The target is an acylphosphatase from Pseudomonadota: MEIRHLIITGRVQGVCYRASMTQEAQRLGVTGWVRNRHDGSVEAMIAGAPEAVAAQIAWSRSGPPAARVEQVAVEPGEGEYIGFTQLPTA

The starting design is an antibody Fv, with its heavy and light chains each numbered sequentially: VH: QVQLVQSGAEVKKPGASVKVSCKAFGYTFTFYLIHWVRQAPGQGLEWVGWIIALYGQTNYAQKFQGRVTMTRDTSISTAYMELSRLRSDDTAVYYCARADVIDPVLDIWGQGTMVTVSS VL: DIQMTQSPSSVSASVGDRVTIACRASESISFYLNWYQQRPGKAPQLLIYAASSLQSGVPSRFSGSGSGTDFTLTINSLQPEDFATYYCQQNYRIPFTFGGGTKLEIK

Predicted complex (target, then binder):
Amino acid sequence: MEIRHLIITGRVQGVCYRASMTQEAQRLGVTGWVRNRHDGSVEAMIAGAPEAVAAQIAWSRSGPPAARVEQVAVEPGEGEYIGFTQLPTA
Amino acid sequence: QVQLVQSGAEVKKPGASVKVSCKAFGYTFTFYLIHWVRQAPGQGLEWVGWIIALYGQTNYAQKFQGRVTMTRDTSISTAYMELSRLRSDDTAVYYCARADVIDPVLDIWGQGTMVTVSS
Amino acid sequence: DIQMTQSPSSVSASVGDRVTIACRASESISFYLNWYQQRPGKAPQLLIYAASSLQSGVPSRFSGSGSGTDFTLTINSLQPEDFATYYCQQNYRIPFTFGGGTKLEIK
């Protein structure tokens, strides 16, 4: 079980990033959440099998077609999650 | 042992294309990005772009946009870089290097492929 | 794009000397700074990542320091195998960029 916290920067808001990430998380069996931040970044918490978490991070470095991801900062995460949820902007 | 083995040297004329291969050994290919970096003779290192091995998605430096195509074949753990409309200033050694998707540092490099573009 | 400036461009030193190589980023890159060694005719090899972390198998005479915009590679007690070209590189954001290199020569 791996849990990681992601901060994703670049042109990542207004490009369906959160919805696309949610779809990929469901496909991979990854749980957690994703939200926009007021500074223009996207923040996520992702949890799952090591291979599934790695795949989600790999996806995150490209994102949906309209995104231009410049950085994905990966940190240790915490918590337990059921499903994958889009959270309000913080 | 972990390594990247590249295809052999190429000599091309201006206007042609070149496709360089990079075969991975000793690790799970789909857990990494493959970066391409070039070095003109006597010059420094220049990032060309990357491919996400699992998804096949790419990102190219702006100066190569429209001329470079990066692909991979996960069934044989091999990445490819194709550069079209070659010019003499594309003469360089082209390296592939891997980066972990979690911590994207170029920790293993291929031996390099010399591409010479001359009339 | 983030420009990486190395200095000096070359340095001559003797076995046993201490050498310091500087790298400056055109904007803050936090600790996202890596150092590579390239021996003549060979591919680059990772020495240091995250500004100061030594890659596995790299001798402890190599050290890195700095954060933000100013970074330093230090080689203590030079050995014959250390005569090479050294590159810094930022992996803070794409496009990833390298310094111009510092050639370390024997004298």

All structures and effects on binding described here are computed, and none has been measured.

What does heavy I52V + Y55I do to the starting design?

The variant is expected to be a much weaker binder, so the starting design remains the parent, the design that new edits build on. In it, heavy Ile52 rests against target Ala58, Arg61 and Ser62. Heavy Tyr55 lies against target Glu24, Ala58 and Trp59, and hydrogen-bonds to Glu24 and the backbone of target Ala55. The variant cannot be placed reliably, but its smaller side chains probably cover less of this helical surface, and isoleucine has no hydroxyl for hydrogen bonding.

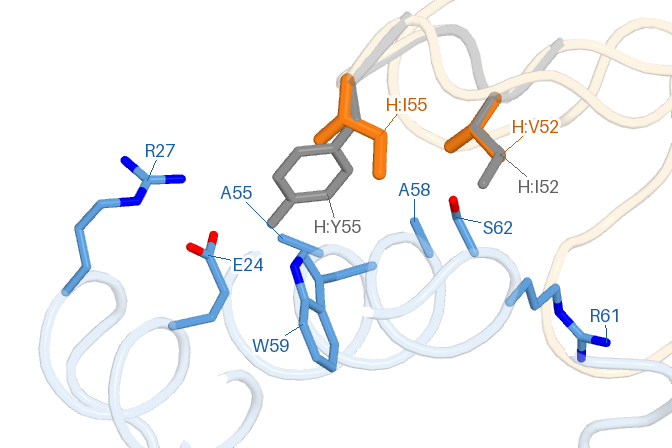
Heavy I52V + Y55I is laid onto the parent's pose near target Glu24, Trp59 and Arg61, with old side chains gray, new ones orange and target residues blue. Only one of the repeated predictions is pictured each time, with dashes for its possible hydrogen bonds; the discussion ignores those that don't recur across predictions.

How does heavy Y55I + N59I fare?

This pair is also expected to bind far more weakly, and the parent stays. Heavy Asn59 only grazes target Val69, whereas heavy Tyr55 offers both a broad ring and hydrogen bonds. No dependable pose emerges, but the loss of the tyrosine, shared with the previous variant, is the likelier cause.

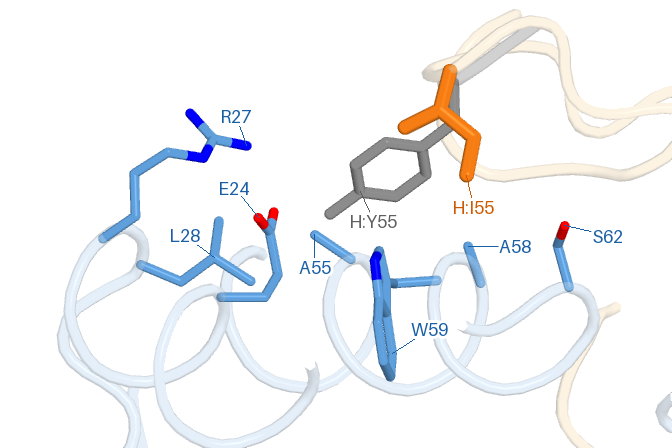
Heavy Y55I is overlaid on the parent's pose beside target Glu24, Ala58 and Trp59.

What comes of heavy I52F + light I94L?

A much weaker binder is expected, and the variant is set aside. In the parent, light Ile94 touches target Glu70, and their backbones share a hydrogen bond. Leucine is a modest change there, while phenylalanine at heavy 52 may be too bulky beside target Ala58, Arg61 and Ser62. With the variant's placement uncertain, that crowding is only an inference.

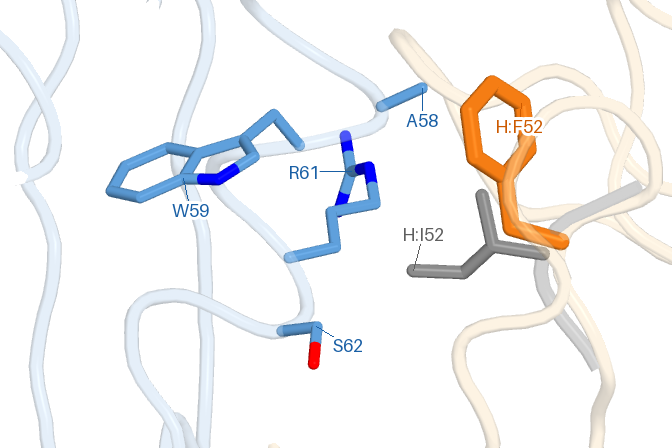
Heavy I52F is laid onto the parent's pose against target Ala58, Arg61 and Ser62.

And heavy Q57N + light I94L?

This variant is expected to be a stronger binder and becomes the parent. Heavy Gln57 simply leaned on target Ser62, while the shorter Asn57 keeps that contact and adds a hydrogen bond, a plausible source of the gain. Light Leu94 preserves both the backbone bond and the contact with target Glu70. Since leucine is tolerated here, heavy Phe52 was probably the trouble in the previous variant.

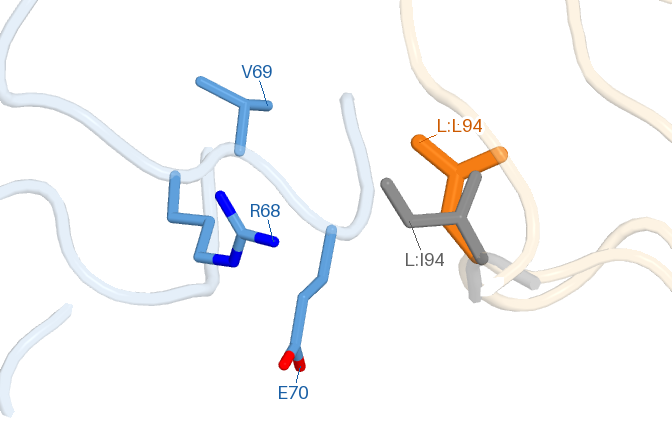
Light I94L is shown beside target Arg68, Val69 and Glu70.

How does the new parent respond to heavy I52V + light L94K?

The result is expected to be a far weaker binder, so neither edit is kept. Lysine might seem a natural partner for target Glu70, but there is no trustworthy pose to support such a pairing. Valine at heavy 52 removes a carbon from a side chain that meets target Ala58, Arg61 and Ser62. Both smaller and larger replacements have now fared poorly, suggesting a close fit, although each came with another edit.

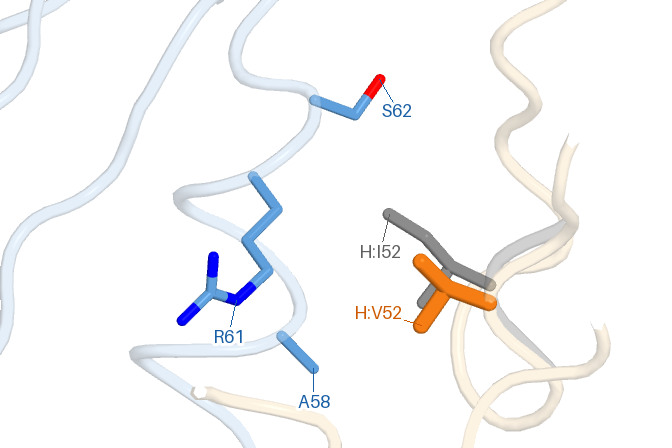
Heavy I52V is superimposed on the parent's pose by target Ala58, Arg61 and Ser62.

What happens with heavy Y55V + light Y92E?

Predicted binding falls sharply, and the parent is retained. Light Tyr92 lies against target Gln71 and hydrogen-bonds to it through its own backbone. Glutamate could keep a backbone bond, but it may bring negative charge near target Glu70, while valine at heavy 55 gives up the ring and hydroxyl. The variant has no settled pose, and either edit could be responsible.

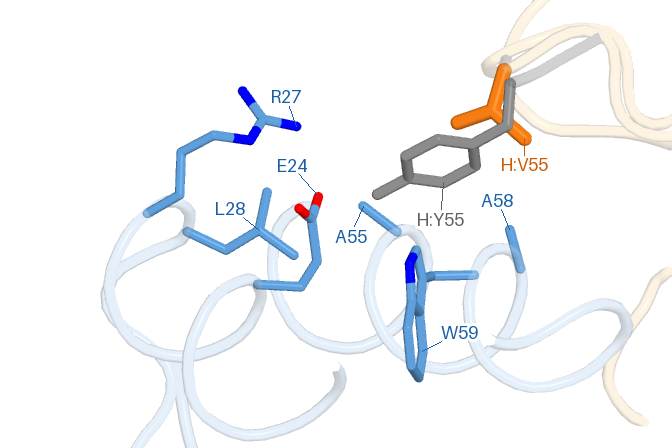
Heavy Y55V is laid onto the parent's pose near target Glu24, Ala58 and Trp59.

Where does heavy W50Q + L54V rank?

It ranks well below the parent as a much weaker predicted binder, and is dropped. Heavy Trp50 only brushes target Arg61 in the parent, and Gln50 makes no lasting target contact. Heavy Leu54 sits against target Ala55, whereas the shorter Val54 merely skims Ala58. Leucine's reach may matter against such small side chains, and the tryptophan may also support the binder's own loops.

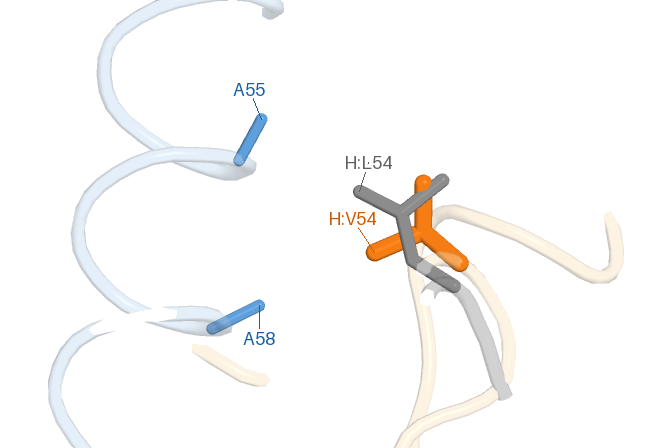
Heavy L54V appears with target Ala55 and Ala58.

What is the effect of heavy Y55N + V101S?

The variant is expected to be a much weaker binder and goes no further. Heavy Val101 covers target Ala54 and Ala58 while its backbone hydrogen-bonds to Arg61. Both edits put small polar groups where larger side chains met a mostly nonpolar patch. That mismatch is a reasonable explanation, though the new contacts cannot be modelled with confidence.

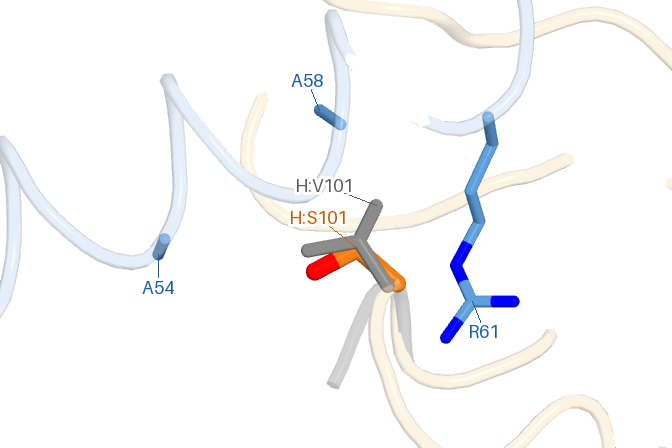
Heavy V101S is overlaid on the parent's pose beside target Ala54, Ala58 and Arg61.

What about heavy Y55D + light Y32I?

Here too the expectation is a far weaker binder, leaving the parent in place. Light Tyr32 has only glancing contact with target Gln71 and Ala73. Aspartate at heavy 55 looks the more disruptive edit, since it removes the ring and would set an acid near target Glu24. No reliable pose is available to confirm that repulsion.

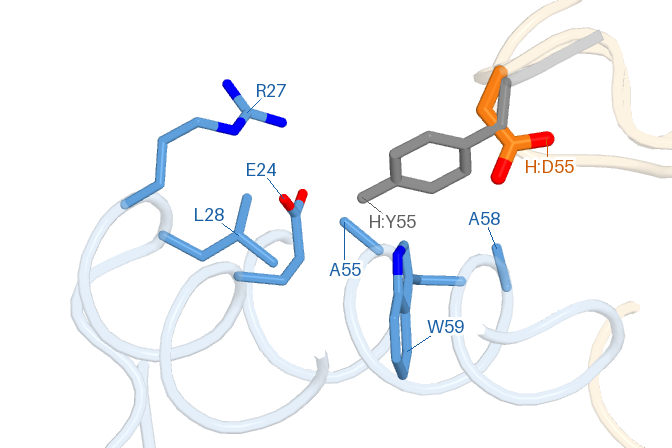
Heavy Y55D is laid onto the parent's pose near target Glu24, Arg27 and Trp59.

How does heavy V101W + P104E compare with the parent?

It is expected to bind much more weakly, and both edits are discarded. Tryptophan may not fit where heavy Val101 meets target Ala54 and Ala58. Heavy Pro104 rests on target Arg61, which glutamate could in principle attract. Because the variant cannot be positioned with confidence, any benefit or cost of that charge remains hidden.

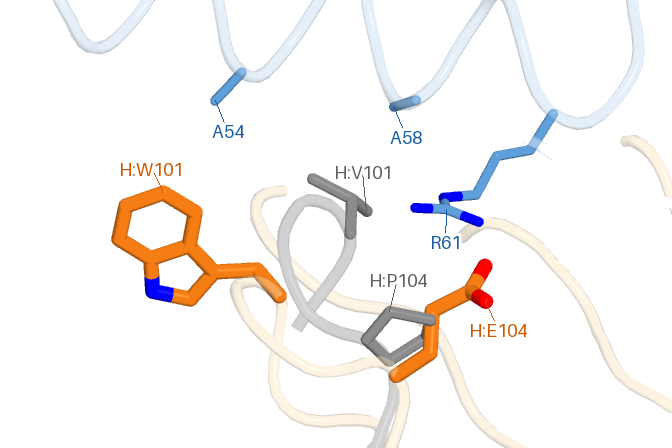
Heavy V101W + P104E is superimposed on the parent's pose by target Ala54, Ala58 and Arg61.

What follows from heavy A53V + light L94P?

A stronger binder is expected, and both edits pass into the new parent. Heavy 53 has no persistent target contact as either alanine or valine. Light Pro94 still touches target Glu70 but loses the backbone hydrogen bond, consistent with proline's lack of an amide hydrogen. Around target Gln71, light Tyr32 now makes firm contact and the backbone of light Asn91 gains a hydrogen bond, while light Tyr92 stops leaning on it. Proline may reshape the light loop favorably, but an indirect effect of heavy Val53 cannot be excluded.

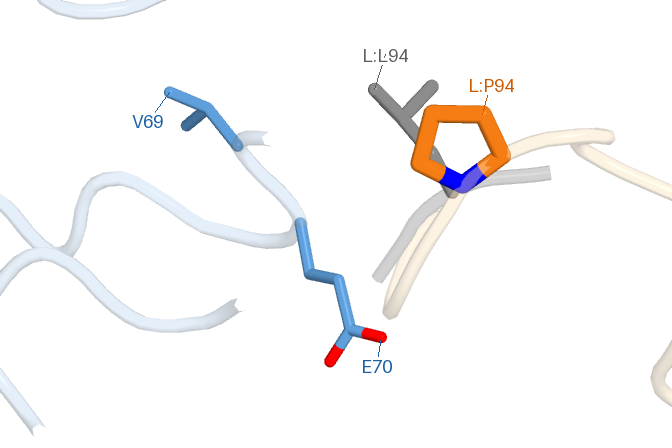
Light L94P is shown next to target Val69 and Glu70.

How does heavy N57S + light R93N turn out?

This variant is expected to be a much weaker binder and is not carried forward. Heavy Ser57 still hydrogen-bonds to target Ser62 but lacks asparagine's close packing there. Light Asn93 touches target Glu70 as Arg93 did, without the positive charge that suits an acidic neighbor. Both losses may contribute, though the small contact changes do not fully explain so large a drop.

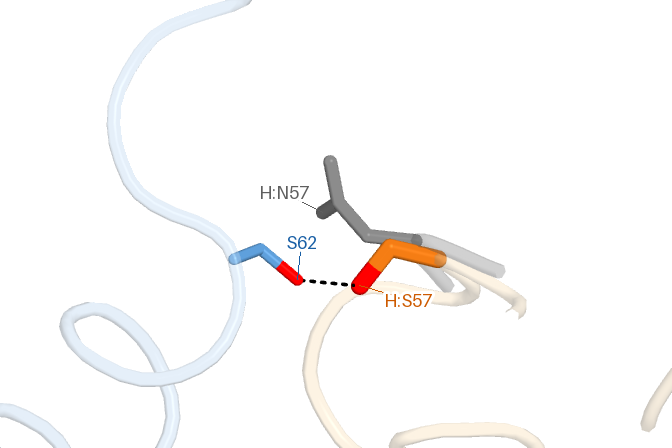
Heavy N57S is shown with target Ser62.

What does heavy Y55I + P104Q bring?

Much weaker binding is predicted, so the parent stands. Glutamine replaces the proline against target Arg61 without supplying an opposite charge, and isoleucine cannot reproduce the hydrogen bonds of heavy Tyr55. Like every variant lacking that tyrosine, this one has no convincing pose, which points to heavy 55 as the common cause.

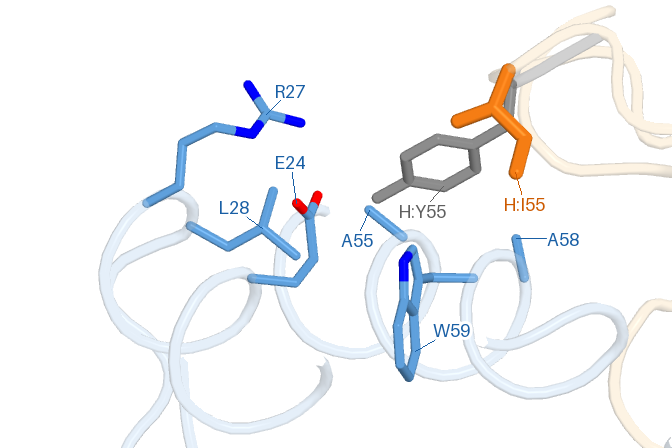
Heavy Y55I is laid onto the parent's pose among target Glu24, Ala55, Ala58 and Trp59.

And if the edits are heavy V101E + light N91Y?

The variant is expected to be a far weaker binder and is left behind. Glutamate at heavy 101 would press a charge against target Ala54 and Ala58, probably a costly move even with Arg61 nearby. Light Asn91 bonds to target Gln71 through its backbone, which a bulky tyrosine might displace. The pose is too uncertain to distinguish these possibilities.

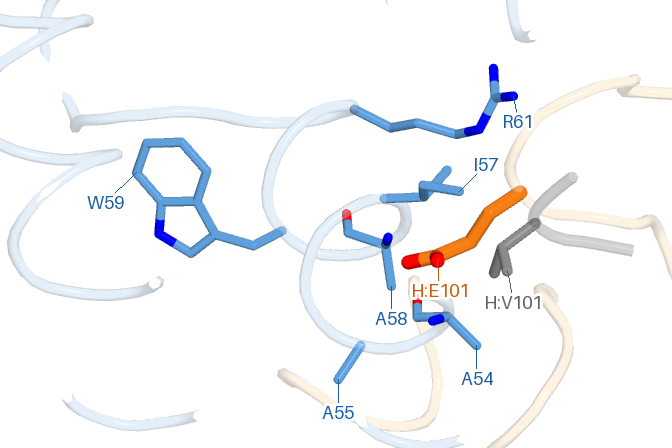
Heavy V101E is overlaid on the parent's pose near target Ala54, Ile57, Ala58 and Arg61.

What results from heavy P104D + light F31S?

This pair is expected to make a stronger binder, and it becomes the parent. Where heavy Pro104 only rested against target Arg61, Asp104 forms a salt bridge with it. Light 31 has no steady contact with the target before or after, while heavy Phe31 gains a contact with target Ala54. The salt bridge is the most direct explanation, although the two edits were not tried separately.

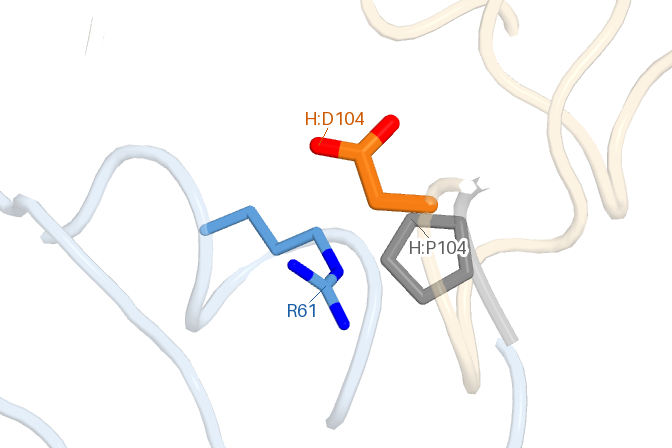
Heavy P104D is shown with target Arg61.

How does heavy I102S + light Y32V perform?

A much weaker binder is expected, and the parent is kept. Heavy Ser102 still touches target Val74 but loses the backbone hydrogen bond that Ile102 made to target Arg61. Light Val32 scarcely reaches target Gln71, the backbones of light Asn91 and Tyr92 lose their bonds to that residue, and light Pro94 parts from target Glu70. The larger side chains may therefore help hold the surrounding backbone in position.

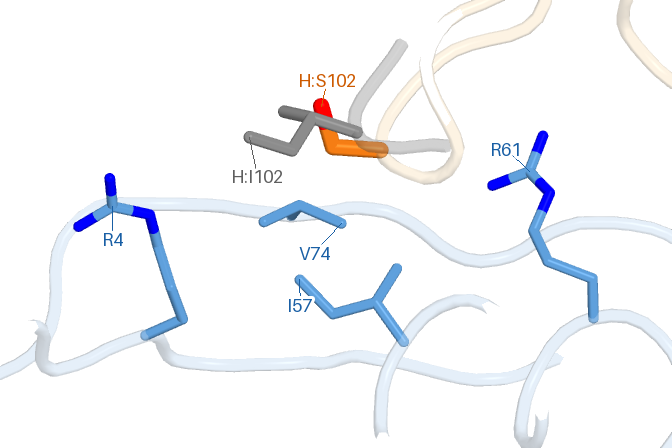
Heavy I102S appears among target Arg4, Ile57, Arg61 and Val74.

Which design ranks highest overall?

The best carries heavy A53V + Q57N + P104D and light F31S + I94P. It is expected to be a much stronger binder than the starting design, and its interface is modelled with confidence.

Its sequence is: VH: QVQLVQSGAEVKKPGASVKVSCKAFGYTFTFYLIHWVRQAPGQGLEWVGWIIVLYGNTNYAQKFQGRVTMTRDTSISTAYMELSRLRSDDTAVYYCARADVIDDVLDIWGQGTMVTVSS VL: DIQMTQSPSSVSASVGDRVTIACRASESISSYLNWYQQRPGKAPQLLIYAASSLQSGVPSRFSGSGSGTDFTLTINSLQPEDFATYYCQQNYRPPFTFGGGTKLEIK

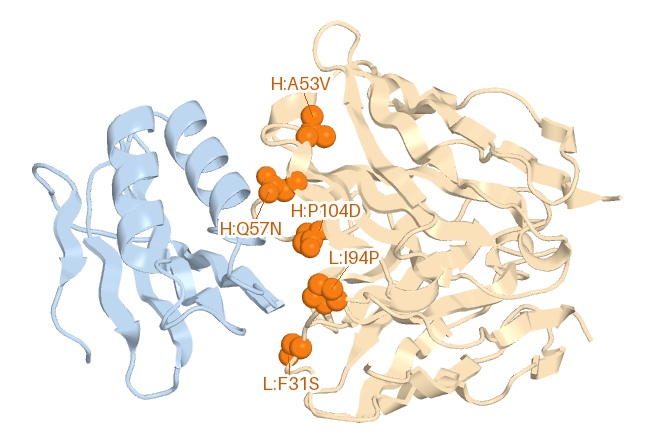
The whole final complex is shown with the target pale blue, the binder pale orange and the side chains that differ from the start as orange spheres.

What does this target want from a binder?

On the target's helices, the predictions favor closely fitted nonpolar side chains: heavy Phe31, Ile52, Leu54 and Val101 over the patch formed by target Ala54, Ala55 and Ala58. They also favor tyrosine at heavy 55, with its ring against target Trp59 and a hydrogen bond to Glu24, and asparagine at heavy 57 to both touch and bond to target Ser62. Target Arg61 is best served by aspartate at heavy 104 and backbone bonds from heavy Val101 and Ile102, the latter also meeting target Val74.

Along the target's strand, the predictions favor light Arg93 and Pro94 against Glu70, with target Gln71 held by the ring of light Tyr32 and the backbones of light Asn91 and Tyr92.

They disfavor replacing heavy Tyr55, resizing heavy Ile52, putting a polar, charged or very large residue at heavy 101, and trimming heavy Leu54, heavy Ile102 or light Tyr32. Because every variant paired two edits, these preferences are inferences, firmest where several variants agree.